# Side-chain changes in a minibinder against a TerB family protein

The target is a TerB family tellurite resistance protein from Reichenbachiella, possibly a single domain of it.

Target sequence: MTTKPDEITLNVFGKILYALAMADGEVQQEELDELERIVQEDEWAKEIKLSFDSAMELDMDPQIVFFKNVRIFQTLSRDEHMPFFLDLMRRVAEAYDGIVPEEHDLILKFSGKVPGEYLVEMD

Starting binder sequence: MEKEEQLIVIDILLKILDELAKVSDDKEKIFKVKVVLEVLKEDVEEYGDEYQEDRTFDIKEAMKNIKELMQ

A model of the two together, with the target as the first chain:
Amino acid sequence: MTTKPDEITLNVFGKILYALAMADGEVQQEELDELERIVQEDEWAKEIKLSFDSAMELDMDPQIVFFKNVRIFQTLSRDEHMPFFLDLMRRVAEAYDGIVPEEHDLILKFSGKVPGEYLVEMD
Amino acid sequence: MEKEEQLIVIDILLKILDELAKVSDDKEKIFKVKVVLEVLKEDVEEYGDEYQEDRTFDIKEAMKNIKELMQ
Repeated sequence: MTTKPDEITLNVFGKILYALAMADGEVQQEELDELERIVQEDEWAKEIKLSFDSAMELDMDPQIVFFKNVRIFQTLSRDEHMPFFLDLMRRVAEAYDGIVPEEHDLILKFSGKVPGEYLVEMD
Repeated sequence: MEKEEQLIVIDILLKILDELAKVSDDKEKIFKVKVVLEVLKEDVEEYGDEYQEDRTFDIKEAMKNIKELMQ
């Protein structure tokens, strides 16, 4: 028996999903179509899509958006809903051209495989 | 908003959240909004005037959440 995640968590995830969809430089129509399908299946996805669409309308920088929101999500969440969030990421990432390496890396960072760790040593 | 204005607004919102914590039963939402604002503050300090529009949107979302907490 699972309860709905709070709206702040859902909004944060929507921006993460936007950054995932932007991994190849633009959001593809197939990804938008899959997200709409998910909204028809799950009420929780409505808030996620609203946040995704806001980030897309503002053309937010996907790298900054991802790092910021994953950090927030990981701090906020001990969420039993992680399988739900991961399934959404997989479905959107697969929608256009299968999961490319950039999307795979982002999903791993989100899932905590590389938990909150940032590669800050730059050249 | 400019970097200095963003910092001032974030600090004011954090102070409002501290006061709301004394009277509101919704302590979990207050905590979550505080986390968002603290990350935004670090973002301003890291990037300055870069990504101002993205950050302004996020600050406005936090203000909306705080407004809802006050109702």

All structures and binding effects described here are computed predictions, not measurements.

## 1. D54L

In the binder's third helix, D54 rests against the target's M60 and hydrogen-bonds to the backbone of target D61. With leucine, predicted binding is much weaker. No reliable pose emerges, but leucine cannot form that hydrogen bond, which may explain the loss.

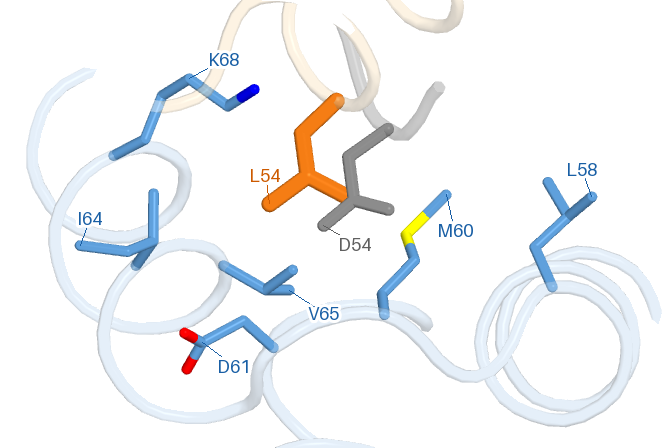
D54L near target M60 and D61, with the old side chain gray, the new one orange and target residues blue. These views use one predicted model apiece and draw its polar contacts as dashes; the discussion ignores those that don't recur across predictions.

## 2. L40F + D54Y

Position 54 changes again, along with L40, which lies against target K68 from the binder's second helix. The pair is predicted to destabilize the complex severely. F40 and Y54 still reach target K68 and M60, but the backbone hydrogen bond disappears, a plausible though not isolated cause.

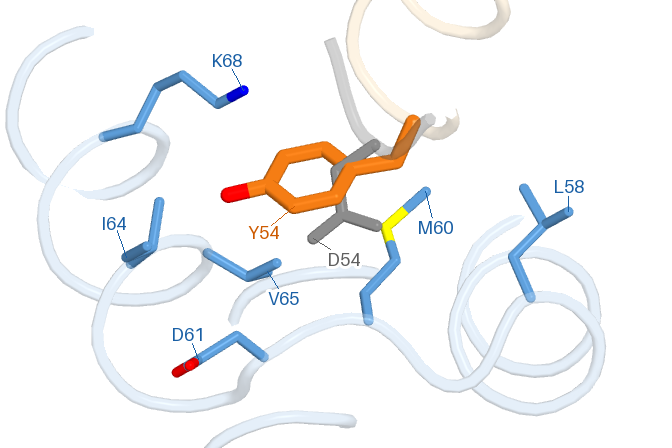
D54Y beside target M60 and D61.

## 3. D43Y + E61Q

Binder D43, in helix 2, only grazes target I64 and K68, while E61, in helix 3, forms a salt bridge with target K15. Predicted affinity is lower. Y43 makes fuller contact with I64 and K68, but neutral Q61 gives up the bridge and merely brushes target N11. Either change could be responsible.

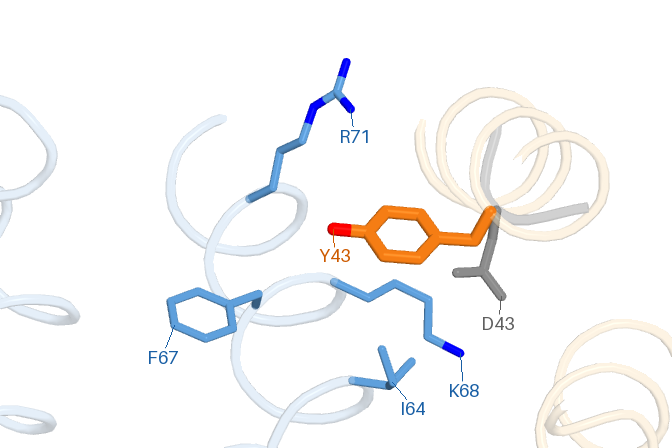
D43Y near target I64 and K68.

## 4. E42Y + D58L

Binder E42 and D58 form salt bridges with target R71 and K68, respectively. Replacing both is expected to hurt badly. The model finds no dependable pose, perhaps because these basic target residues lose their acidic partners together.

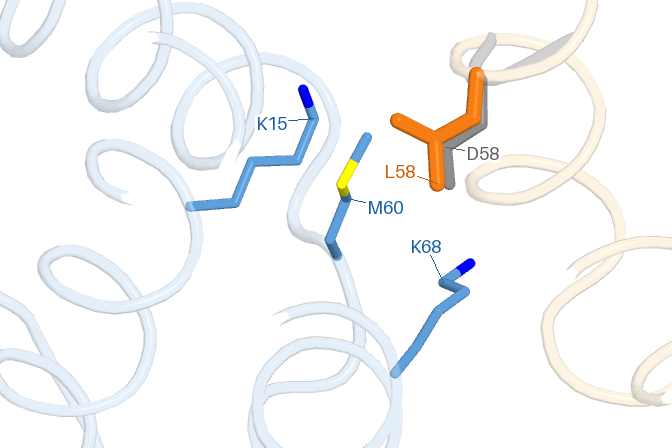
D58L laid onto the earlier design's pose, near target K15, M60 and K68.

## 5. D43W

Tryptophan replaces binder D43, at the fringe of target I64 and K68. Predicted binding is far weaker. The ring lies against both, but binder L40 leaves K68 and binder D54 loses its backbone hydrogen bond, suggesting that the added bulk disturbs the fit.

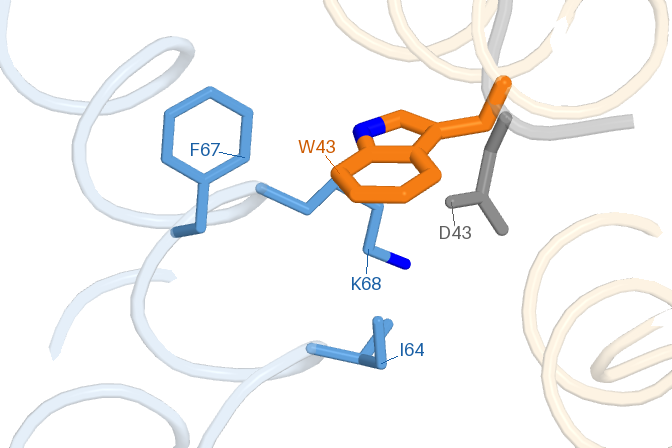
D43W beside target I64, F67 and K68.

## 6. Y47D + N65T

Binder Y47, in helix 2, covers target I64, and N65, in helix 3, touches target I8. These changes are predicted to be very harmful, and leave the pose uncertain. Trading an aromatic ring for a charge beside isoleucine is a plausible cause, though threonine may contribute.

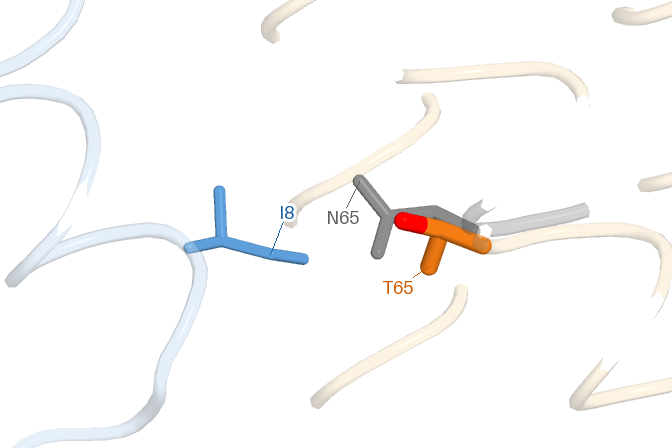
N65T near target I8.

## 7. E38K

E38, in the binder's second helix, has no persistent contact with the target. With lysine, predicted binding is stronger, and this design becomes the baseline. K38 hydrogen-bonds to the backbone of target E121 and lies against target M122, which binder F31 and K34 now also reach. A positive charge probably suits the target's acidic C-terminal tail better than a negative one.

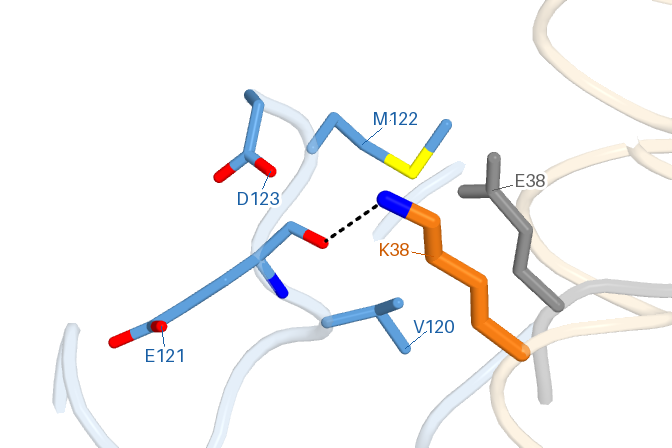
E38K beside target V120, E121, M122 and D123.

## 8. D43Y

In the new baseline, binder D43 forms a salt bridge with target K68. Tyrosine, now tried alone, is predicted to destabilize the complex. It contacts target I64 and K68, but as with tryptophan, ring packing seems a poor substitute for a small acid here.

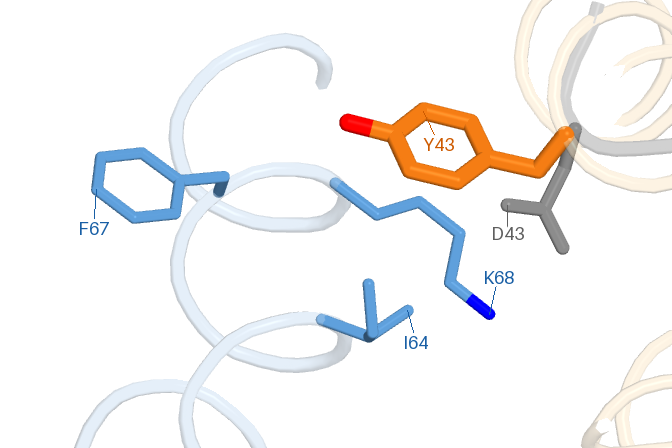
D43Y next to target I64, F67 and K68.

## 9. E28D + D54E

Binder E28, in helix 2, pairs with target R78, while D54 holds target M60 and the D61 backbone. Predicted affinity is higher, and both changes enter the baseline. D28 loses steady contact, E54 preserves the interactions of aspartate, and binder D58 gains a salt bridge with target K15. The contacts do not show which change helps, but glutamate retains the hydrogen bond that leucine and tyrosine do not supply.

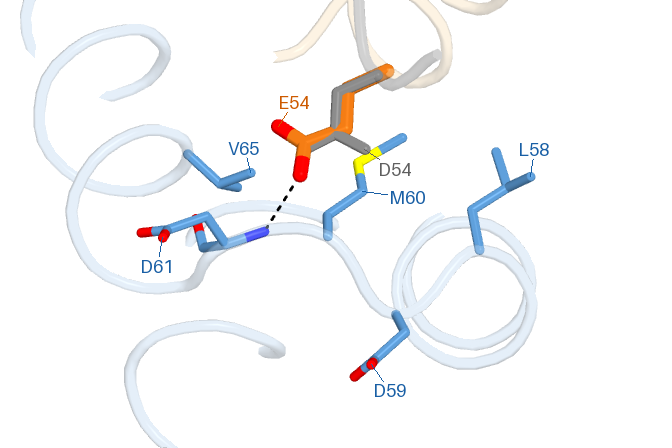
D54E against target L58, D59, M60 and D61.

## 10. V39L + F57L

Binder V39, in helix 2, nestles against target K68, I72 and V120; F57, in helix 3, covers target S54, L58 and M60. Predicted binding is much weaker. L39 keeps I72 but exchanges K68 and V120 for R71, and L57 no longer reaches S54. Other helix 2 contacts also vanish, so shape probably matters as well as hydrophobicity.

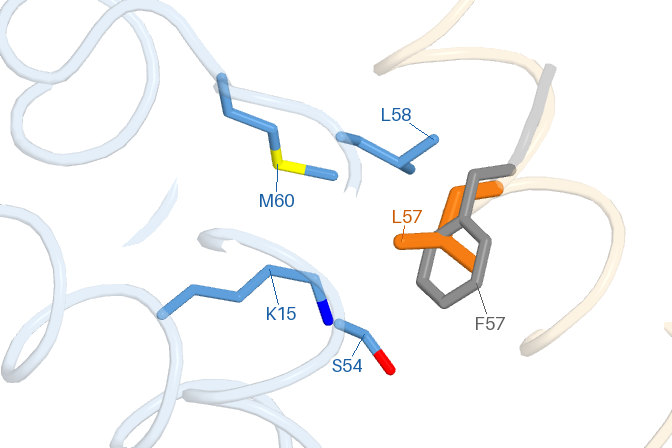
F57L near target S54, L58 and M60.

## 11. E42Q + E61D

Binder E42 and E61 form salt bridges with target R71 and K15, respectively. The changes are expected to hurt. Q42 retains a hydrogen bond to R71 without the charge, and the shorter D61 loses K15, only skimming target N11. Either lost bridge could account for the result.

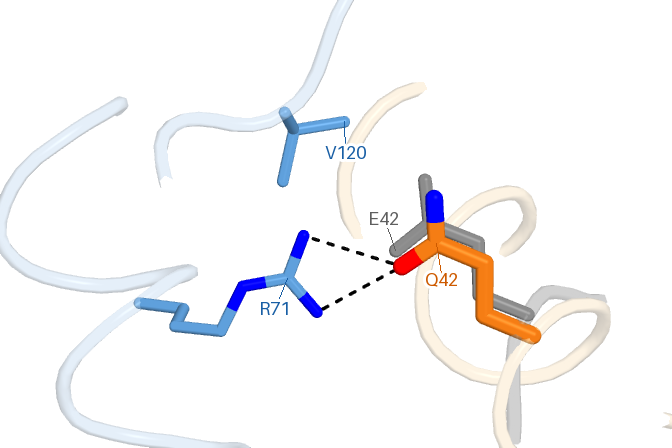
E42Q near target R71 and V120.

## 12. K32L

From helix 2, binder K32 lies against target D6, I8 and L76 and forms a salt bridge with D6. Leucine is predicted to be very harmful. It keeps the packing but not the bridge, so the charge appears to be what matters. Binder D58 also loses target K15.

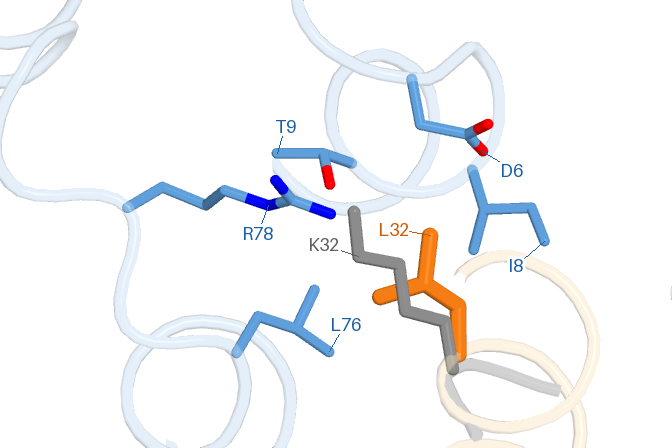
K32L among target D6, I8 and L76.

## 13. L40W + F57H

Binder L40 now scarcely reaches target K68, while F57 covers target S54, L58 and M60. Predicted affinity is far lower. W40 gains contact with K68, and H57 loses S54. Bulk at 40, a smaller polar ring at 57, or both may be at fault.

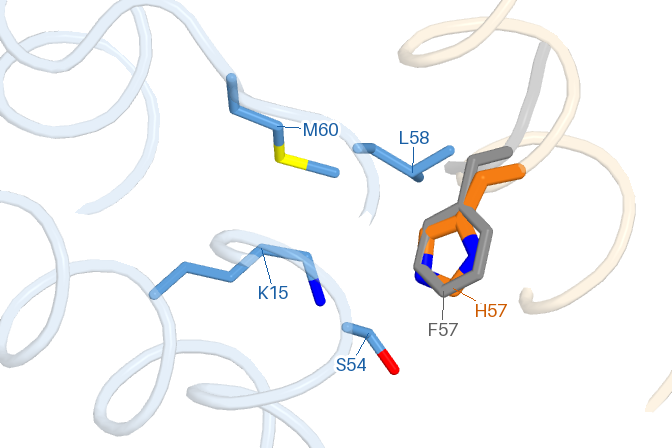
F57H near target S54, L58 and M60.

## 14. F57D

Binder F57, on the same patch of target S54, L58 and M60, is now changed alone. Predicted binding is weaker. D57 hydrogen-bonds to S54 and still touches the other two, but binder E61 loses its bridge to target K15. This largely nonpolar patch probably prefers a broad hydrophobic ring.

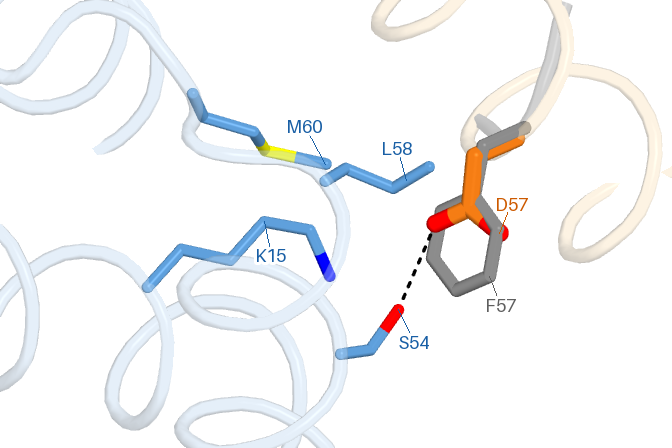
D57 in place of F57, beside target K15, S54, L58 and M60.

## 15. K38E

Binder K38, which rests on target M122 in this baseline, reverts to glutamate. The reversal is predicted to destabilize the complex. E38 finds no stable partner, and binder F31, V35 and V39 lose target M122, I72 and V120, respectively. Lysine thus seems to help seat the target's tail against helix 2.

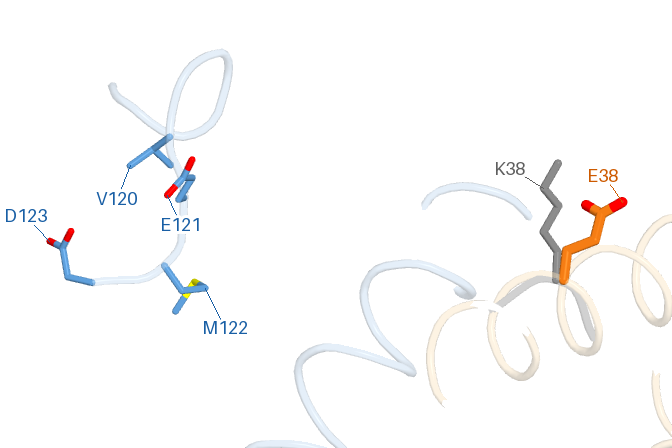
K38E beside target V120, E121, M122 and D123.

## 16. N65Y

Binder N65 touches target I8. Tyrosine is predicted to stabilize the complex and is carried into the baseline. Y65 spans target E7 and I8 and hydrogen-bonds to target N11. Binder K29 and K64 gain salt bridges with E7, although D58 loses its bridge to target K15. The larger side chain probably covers surface that asparagine cannot reach.

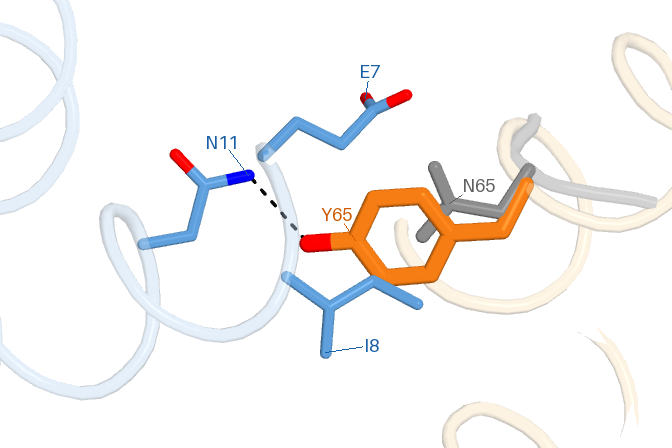
N65Y against target E7, I8 and N11.

## 17. V35A

Binder V35, in helix 2, sits among target I72, T75, L76, V120 and M122. With alanine, predicted affinity is lower. Only the T75 contact survives, which suggests that valine's branches are needed to fill this hydrophobic pocket.

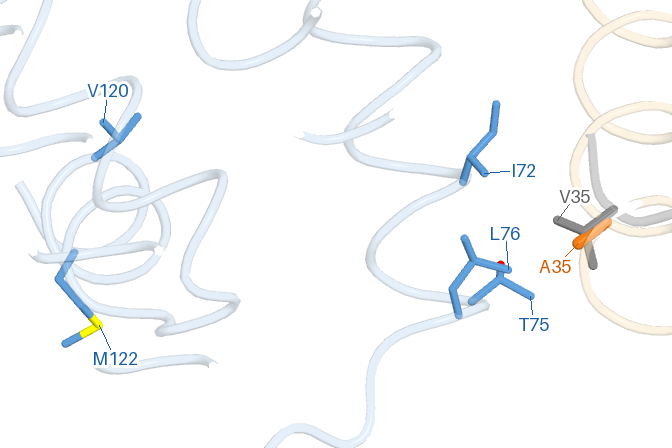
V35A among target I72, T75, L76, V120 and M122.

## 18. F31Y

Binder F31, in helix 2, leans on target M122. The added hydroxyl is predicted to be harmless but no help, so the baseline stays. Y31 leaves M122 and lightly touches target T75 and L76, implying that this ring's exact placement matters little.

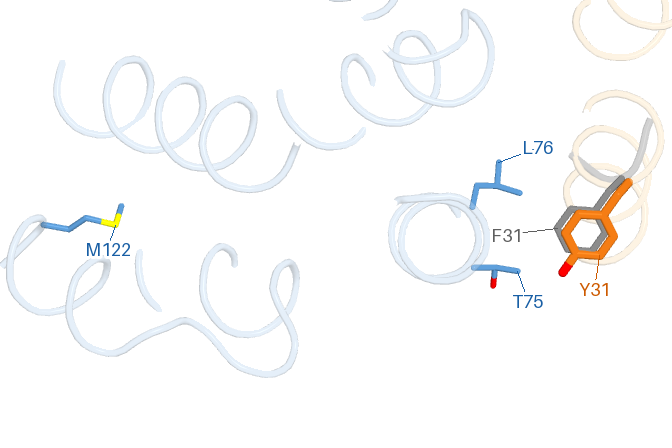
F31Y near target T75, L76 and M122.

## 19. Y65W

Binder Y65 covers target E7 and I8 and hydrogen-bonds to target N11. With tryptophan, predicted binding is about the same, and tyrosine is retained. W65 contacts all of them without that hydrogen bond; binder E61 now bonds to N11, while K64 loses target E7. Aromatic coverage seems more important than the hydroxyl.

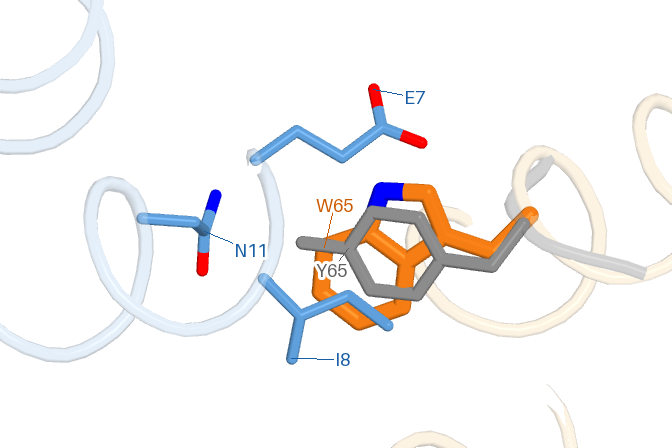
Y65W against target E7, I8 and N11.

## What the predictions favor

The best design is design 16, which carries E28D + E38K + D54E + N65Y. Its interface is modelled with confidence, and its predicted binding is much stronger than that of the starting binder.

Final binder sequence: MEKEEQLIVIDILLKILDELAKVSDDKDKIFKVKVVLKVLKEDVEEYGDEYQEERTFDIKEAMKYIKELMQ

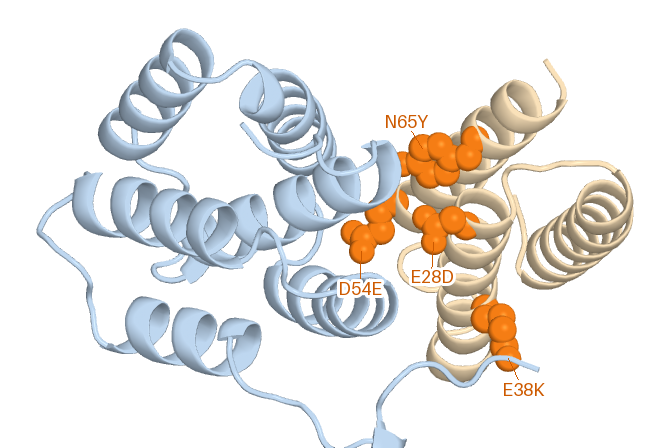
The final complex, with the target pale blue, the binder pale orange and side chains that differ from the start as orange spheres.

The predictions favor a binder whose second and third helices combine fitted hydrophobic side chains with matched charges. Valine at binder position 35 fills the pocket around target I72 and L76, phenylalanine at 57 covers target L58 and M60, and tyrosine or tryptophan at 65 spans target E7, I8 and N11. Position 31 accepts phenylalanine or tyrosine. Binder V39 and Y47 also appear worth keeping, though neither was changed alone.

Lysine is favored at binder position 32, facing target D6, and at 38, facing the target's acidic tail. Aspartate suits 43, beside target K68, and 54 appears to need an acid that can hydrogen-bond to the backbone of target D61. Evidence from paired changes also supports keeping binder E42, D58 and E61 opposite target R71, K68 and K15.

The changes to avoid are those that trade these charged side chains for nonpolar or aromatic ones, shrink V35, or put an acid at 38 or 57. Added bulk at binder position 40, tried only in pairs, is also suspect. Against this target, extra packing is not predicted to make up for a lost charge pair or backbone hydrogen bond.